A tyrosine near the start of the target chain lies where a helix, a strand and a loop of the binder converge. The target is a DUF1737 domain-containing protein from Palleronia, and its partner is an 81-residue minibinder. All structures and outcomes here are computed, and only experiments could confirm them.

Target sequence: MIYRLLTADDTSAFCQKVSEALAKGWELYGDPAYAYDAQNNVMRCAQAVVKEDHAPYSPEMKLGQQ

Starting binder: MKNFEEFDEIFLAFKEAMLEIMVKLGLKEADFEFDPNDLYLEVEFTTKGKKKTVTVEFKPEEGADENIAKIYEAIREAINS

The two are predicted to dock like this:
């Protein structure tokens, strides 16, 4: 099982990153996490995702469409 | 019982620590990957227009503070190199 933490400081980009991970066979793990960056006045977002089997197969491997 | 719930609690604390590291070091975005079988943490981030990757060995017996400090140091060195 592999854990990955996806982060972004833009909710649109964050949703896109999470959606792309799900399409590659990752599953959500736990709730999203947020941290307020008071120095820059920005909310940083994070979502953990997991893959139960460590198989590097992905539909994004277009270069290896062999 | 798998270490699933224990791992979730550790990983949640890890999420907060990683976000704090990003704030301290001025990173806007980073991807973290952790393999509990190998206890590697891999961090991919962009700094000064360059993509960088660091790998840190996480050792649970060393405690959270020491492992977090190793991650901070590795990223800080990569930024300054």
């Amino acid at each position: 099982m592999i854990y990955r933490l996806l982060t972004a400081d833009d909710t649109s980009a964050f949703c896109q990153k999470v959606s792309e991970a799900l399409a590659k066979g990752w599953e959500l793990y736990g709730d999203p996490a947020y941290a307020y960056d008071a120095q820059n006045n920005v909310m940083r977002c994070a979502q953990a995702v997991v893959k139960e089997d460590h198989a590097p197969y992905s539909p994004e491997m277009k270069l290896g469409q062999q | 019982m798998k270490n699933f719930e224990e791992f979730d609690e550790i990983f949640l604390a890890f999420k907060e620590a990683m976000l704090e590291i990003m704030v301290k070091l001025g990173l806007k975005e980073a991807d973290f990957e952790f393999d509990p079988n190998d206890l590697y943490l891999e961090v991919e981030f962009t700094t000064k227009g360059k993509k960088k990757t660091v790998t840190v060995e996480f050792k649970p017996e060393e405690g959270a503070d020491e492992n977090i400090a190793k991650i901070y140091e590795a990223i800080r060195e990569a930024i300054n190199s």

The tyrosine is target Tyr3. The binder's first strand pairs with the target strand that carries Tyr3, Leu5 and Thr7, while its first helix lies across these residues and reaches target Tyr29 and Arg44. Each step edits the reference, meaning the best design so far.

The first step changes binder glutamate 33 to arginine and asparagine 37 to arginine. Glu33, in the strand, rests against target Ile2, and Asn37, in the following loop, grazes target Met1. The pair is predicted to be tolerated, and the reference stands. Both arginines only brush the target, which suggests that their charges find little to engage.

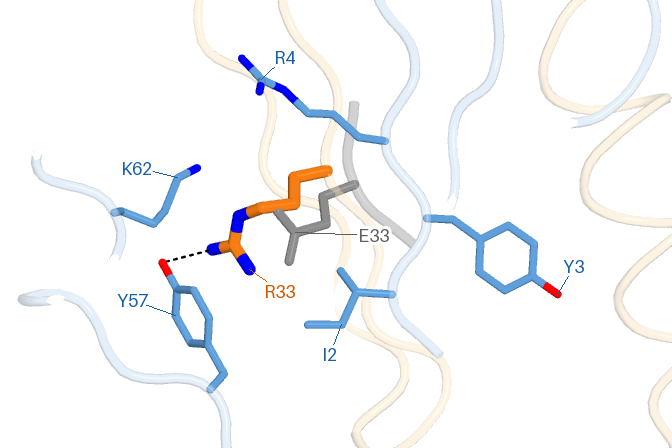
Glutamate 33 to arginine near target Ile2, Tyr3 and Arg4, with the old side chain gray, the new one orange and target residues blue. The close-ups each come from a single predicted structure, whose polar contacts are dashed; some don't hold up in repeat predictions, and the text doesn't count them.

Next, leucine 27 to proline accompanies glutamate 33 to proline. The loop backbone at binder Leu27 hydrogen-bonds to target Arg44, and Glu33 lies against target Ile2. This design scores below the reference and is set aside. It has no reliable docked structure, but proline lacks an amide hydrogen and restricts the backbone, so either edit could distort the pairing segment.

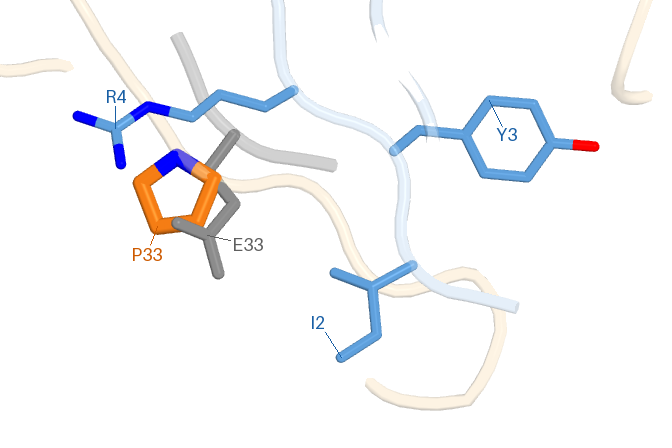
Glutamate 33 to proline, beside target Ile2, Tyr3 and Arg4.

Phenylalanine 11 to leucine replaces a ring on the binder helix that touches target Tyr3, Leu5 and Ala48. The edit is predicted to be harmless, though it is not kept. Leucine settles against target Tyr3 and Tyr29, so a smaller nonpolar group apparently serves here too.

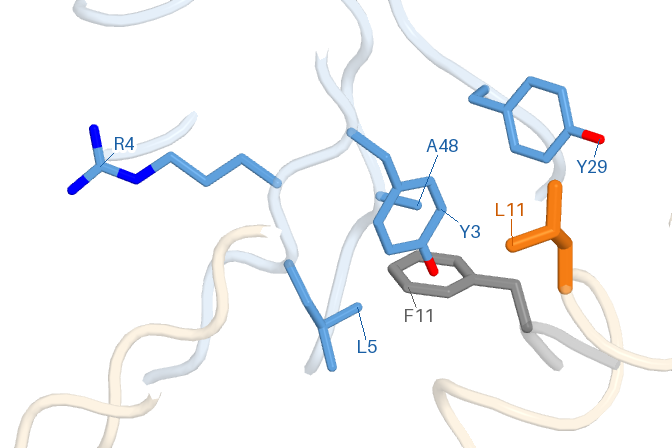
Phenylalanine 11 to leucine, among target Tyr3, Leu5, Tyr29 and Ala48.

Aspartate 8 to glutamate is combined with alanine 30 to arginine. Binder Asp8, on the helix, contacts target Tyr29, and the strand backbone at Ala30 hydrogen-bonds to target Thr7. The variant ranks worse and is dropped. Its placement is uncertain; arginine may crowd the paired strands, but the two edits cannot be separated.

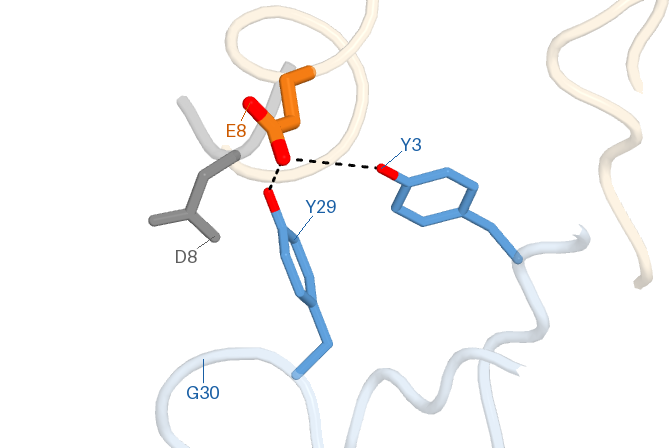
Aspartate 8 to glutamate, near target Tyr3, Tyr29 and Gly30.

Phenylalanine 34 to leucine alters a binder strand residue that meets target Tyr3 through both its ring and a backbone hydrogen bond. The edit is predicted to be advantageous and gives a new reference. Leucine keeps the bond but gives up the packing. Further along, binder Lys28 gains a backbone bond with target Asp9, and binder Leu19 and Met22 reach target Cys45 and Arg44 respectively, although binder Asp31 loses its salt bridge to target Arg4. The smaller side chain may let the whole binder seat differently.

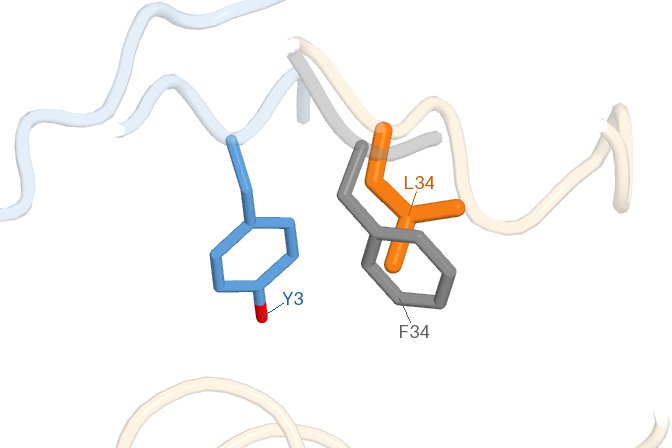
Phenylalanine 34 to leucine, beside target Tyr3.

On the binder helix, phenylalanine 4 to leucine comes with valine 23 to lysine. Phe4 has no lasting target contact in this reference, while Val23 touches target Asp37. The ranking hardly moves, and neither edit is retained. Lysine lies against Asp37 without forming the salt bridge that their charges might suggest.

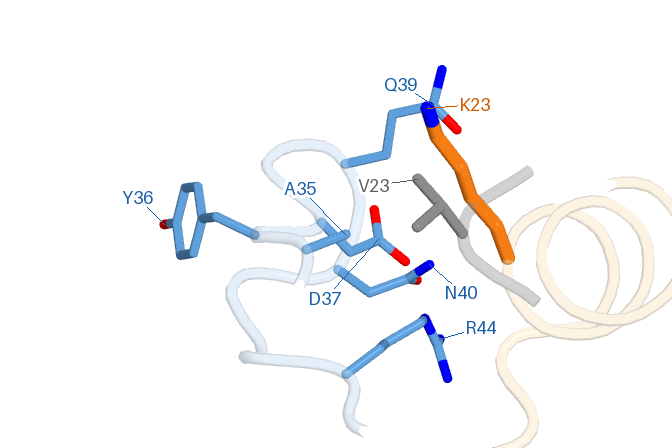
Valine 23 to lysine, near target Ala35, Asp37 and Arg44.

Another step on the helix changes aspartate 8 to tryptophan and leucine 19 to tyrosine. Binder Asp8 now hydrogen-bonds to target Tyr29, and Leu19 nestles between two target stretches, Ala33 to Ala35 and Arg44 to Ala46. The design is predicted to bind far worse and is discarded. No dependable complex emerges. Tyrosine may be too large for the enclosed leucine site, and replacing the aspartate may add to the cost.

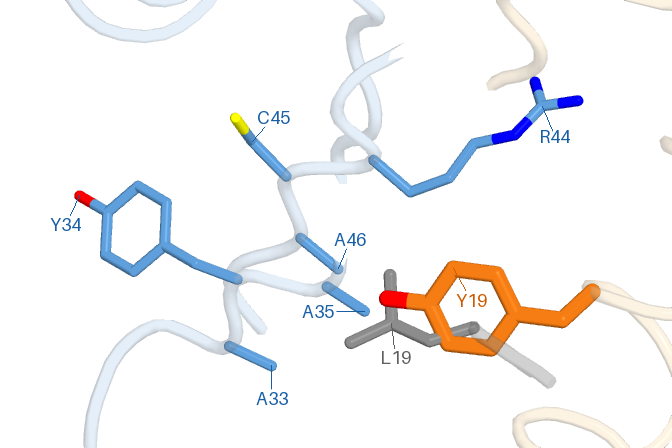
Leucine 19 to tyrosine, among target Ala33 to Ala35 and Arg44 to Ala46.

Leucine 34 to arginine revisits the binder position whose backbone pairs with target Tyr3. It ranks worse, so leucine stays. The binding arrangement is unresolved, but since phenylalanine and leucine are both accommodated, a long charged side chain probably suits this spot poorly.

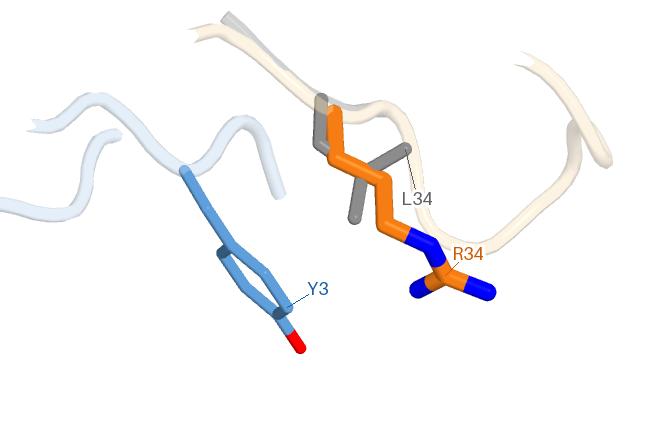
Leucine 34 to arginine, beside target Tyr3.

Leucine 27 to arginine and alanine 30 to arginine affect binder residues whose backbones bond to target Arg44 and Thr7, respectively. Together they are predicted to be severely damaging and are rejected. Without a trustworthy model of the complex, repulsion from Arg44 and crowding near Thr7 remain conjectures.

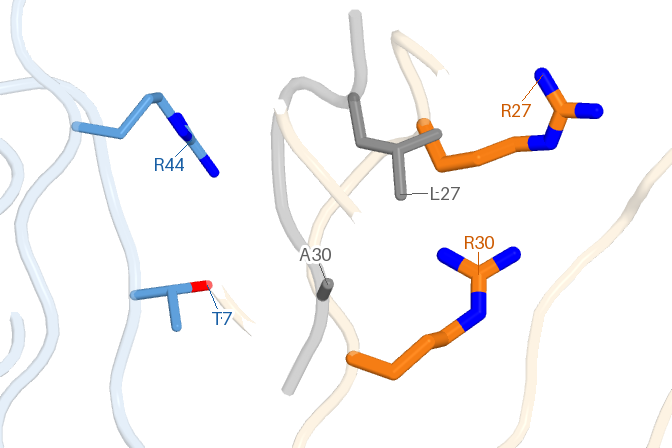
Leucine 27 to arginine and alanine 30 to arginine, with target Thr7 and Arg44.

Phenylalanine 4 to leucine is then made alone, at a binder position still lacking a steady partner. It scores level with the reference, which is unchanged. Leucine finds no partner either, and the backbone bond from binder Lys28 to target Asp9 disappears at no evident cost.

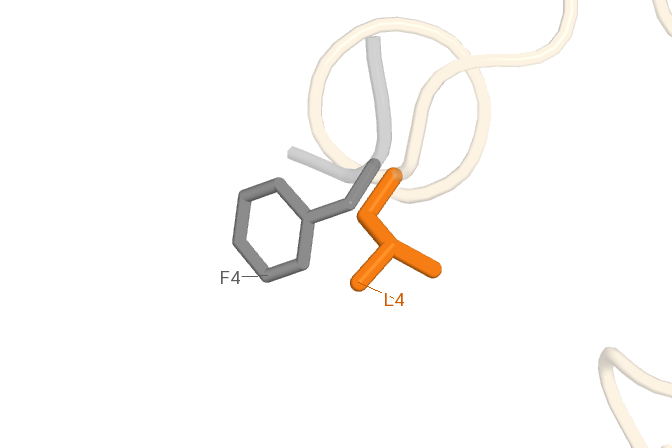
Phenylalanine 4 to leucine, with no target residue near enough to draw.

Aspartate 8 to isoleucine is paired with leucine 27 to phenylalanine, at the binder residues that hydrogen-bond to target Tyr29 and Arg44. The combination is predicted to be harmful and is not carried forward. Its contacts cannot be assigned reliably. Isoleucine has no polar group to offer Tyr29, and a ring might disturb the loop, so either could be responsible.

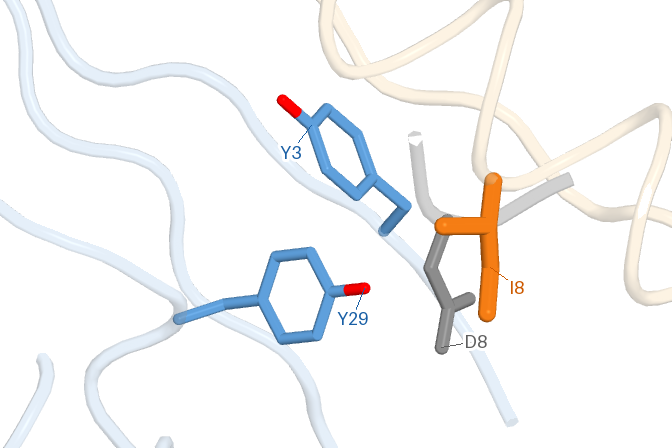
Aspartate 8 to isoleucine, near target Tyr3 and Tyr29.

Alanine 30 to glutamate is a single edit where the binder backbone bonds to target Thr7. It scores below the reference, and alanine remains. Glutamate only skims Thr7, and the bond is gone. Its binder neighbors also change: Glu29 loses a salt bridge to target Lys17, and Asp31 loses a hydrogen bond to Thr7 while regaining target Arg4. A third consecutive acid plausibly unsettles this end of the strand.

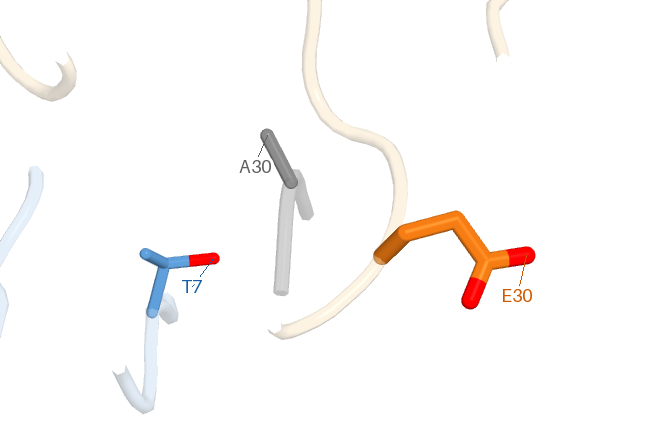
Alanine 30 to glutamate, beside target Thr7.

Glutamate 29 to alanine removes a binder carboxylate that pairs with target Lys17. The edit is predicted to be tolerated, without displacing the reference. Alanine makes only glancing contact with target Thr7 and Lys17. The salt bridge thus seems dispensable, as ion pairs exposed to water often are.

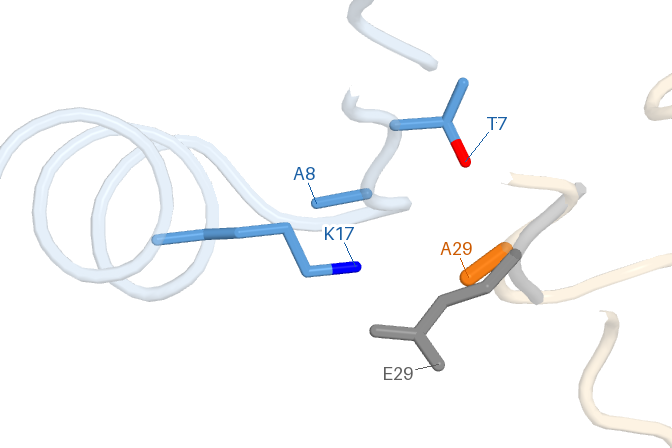
Glutamate 29 to alanine, near target Thr7, Ala8 and Lys17.

Valine 23 to lysine returns alongside phenylalanine 32 to leucine. Binder Val23 touches target Asp37, while Phe32 lies against target Leu5 and pairs with its backbone. The design ranks far better and becomes the reference. Both new residues preserve these contacts, binder Phe11 gains contact with Leu5, and binder Lys28 forms a salt bridge with target Asp9. Lys23 made little difference in its earlier pairing, which hints at a closer fit around the smaller Leu32, but that edit is not tested alone.

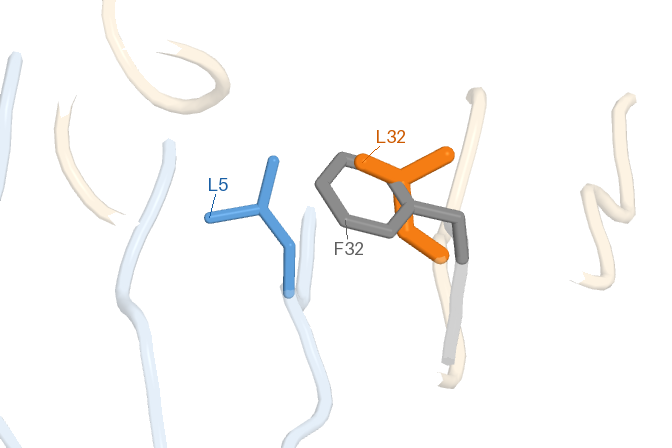
Phenylalanine 32 to leucine, beside target Leu5.

Lysine 23 to glycine and glutamate 29 to isoleucine replace binder side chains that meet target Asp37 and Lys17. The result scores far below the reference and is abandoned, with no convincing bound structure. Since alanine was tolerated at position 29, the missing salt bridge is an unlikely sole cause. Glycine may weaken the helix, or the branched isoleucine may fit badly.

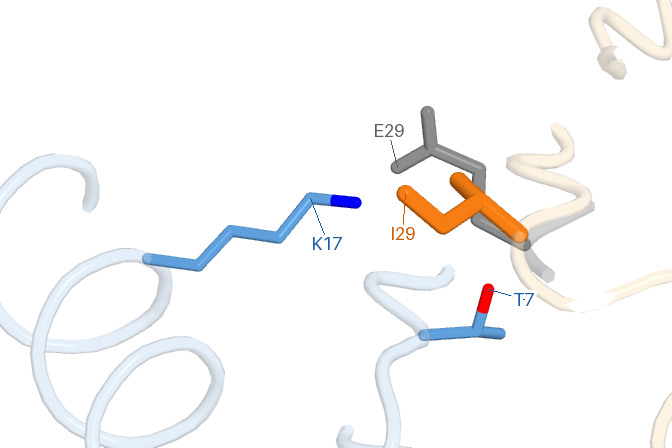
Glutamate 29 to isoleucine, near target Thr7 and Lys17.

Lysine 28 to proline and proline 36 to isoleucine alter the loops flanking the binder strand. Lys28 holds target Asp9 by a backbone bond and a salt bridge, and Pro36 leans on target Tyr3. The pair is predicted to be helpful, and both edits enter the reference. Pro28 retains only the backbone bond, Ile36 packs against target Met1 and bonds to its backbone, and binder Leu34 now packs against Tyr3. An amide hydrogen at position 36 may extend the strand pairing, while Pro28 may stiffen its loop; their separate shares are unknown.

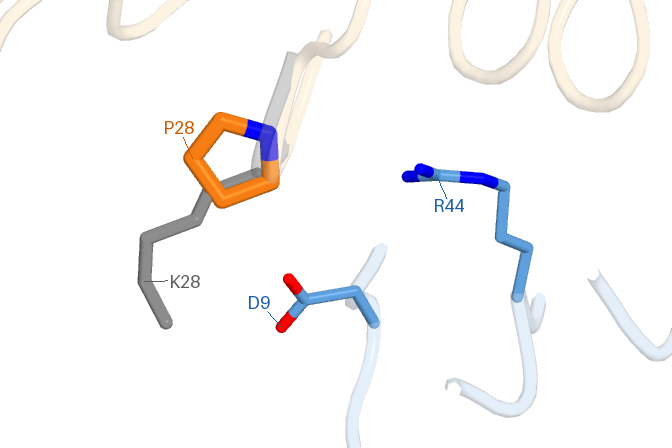
Lysine 28 to proline, near target Asp9 and Arg44.

Alanine 30 to valine is joined by glutamate 33 to phenylalanine. Binder Ala30 bonds to target Thr7, while Glu33 touches target Ile2 and forms a salt bridge with target Arg4. The variant ranks about the same, so the reference holds. Valine keeps the backbone bond, and phenylalanine spreads over target Ile2, Arg4 and Trp26, perhaps making up in packing for the lost ion pair.

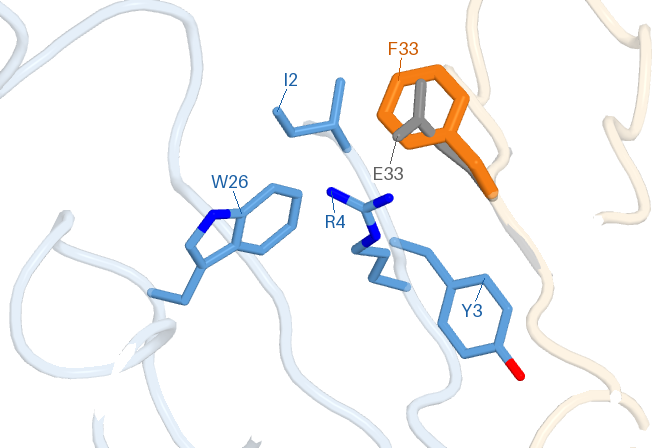
Glutamate 33 to phenylalanine, among target Ile2, Tyr3, Arg4 and Trp26.

The best design overall carries valine 23 to lysine, lysine 28 to proline, phenylalanine 32 to leucine, phenylalanine 34 to leucine and proline 36 to isoleucine. It ranks far better than the start, and its interface is predicted with confidence.

Final binder: MKNFEEFDEIFLAFKEAMLEIMKKLGLPEADLELDINDLYLEVEFTTKGKKKTVTVEFKPEEGADENIAKIYEAIREAINS

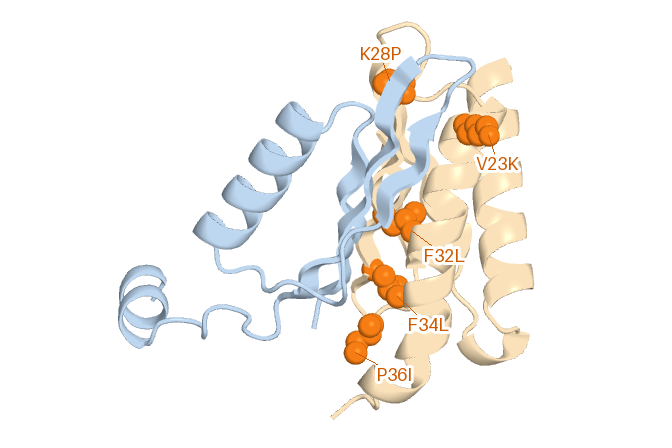
The final complex, with the target pale blue, the binder pale orange and side chains that differ from the start as orange spheres.

The predictions favor a binder that runs along the target's first strand, with backbone hydrogen bonds from binder positions 28, 30, 32, 34 and 36 to target Asp9, Thr7, Leu5, Tyr3 and Met1. Leucine is preferred at 34, and alanine or valine fits at 30. Leu32 with Lys23, and Pro28 with Ile36, are favored as pairs. The binder helix supplies a nonpolar face, with phenylalanine or leucine at 11 alongside Met18, Leu19 and Met22, and its Asp8 offers a hydrogen bond to target Tyr29. Binder positions 4 and 33 allow some variety, and 29 accepts alanine.

The predictions disfavor glutamate at binder position 30 and arginine at 34. On the weaker evidence of paired edits, they also argue against arginine at 30, tyrosine at 19, glycine at 23, isoleucine at 29, proline at 33, and replacing Asp8 or Leu27.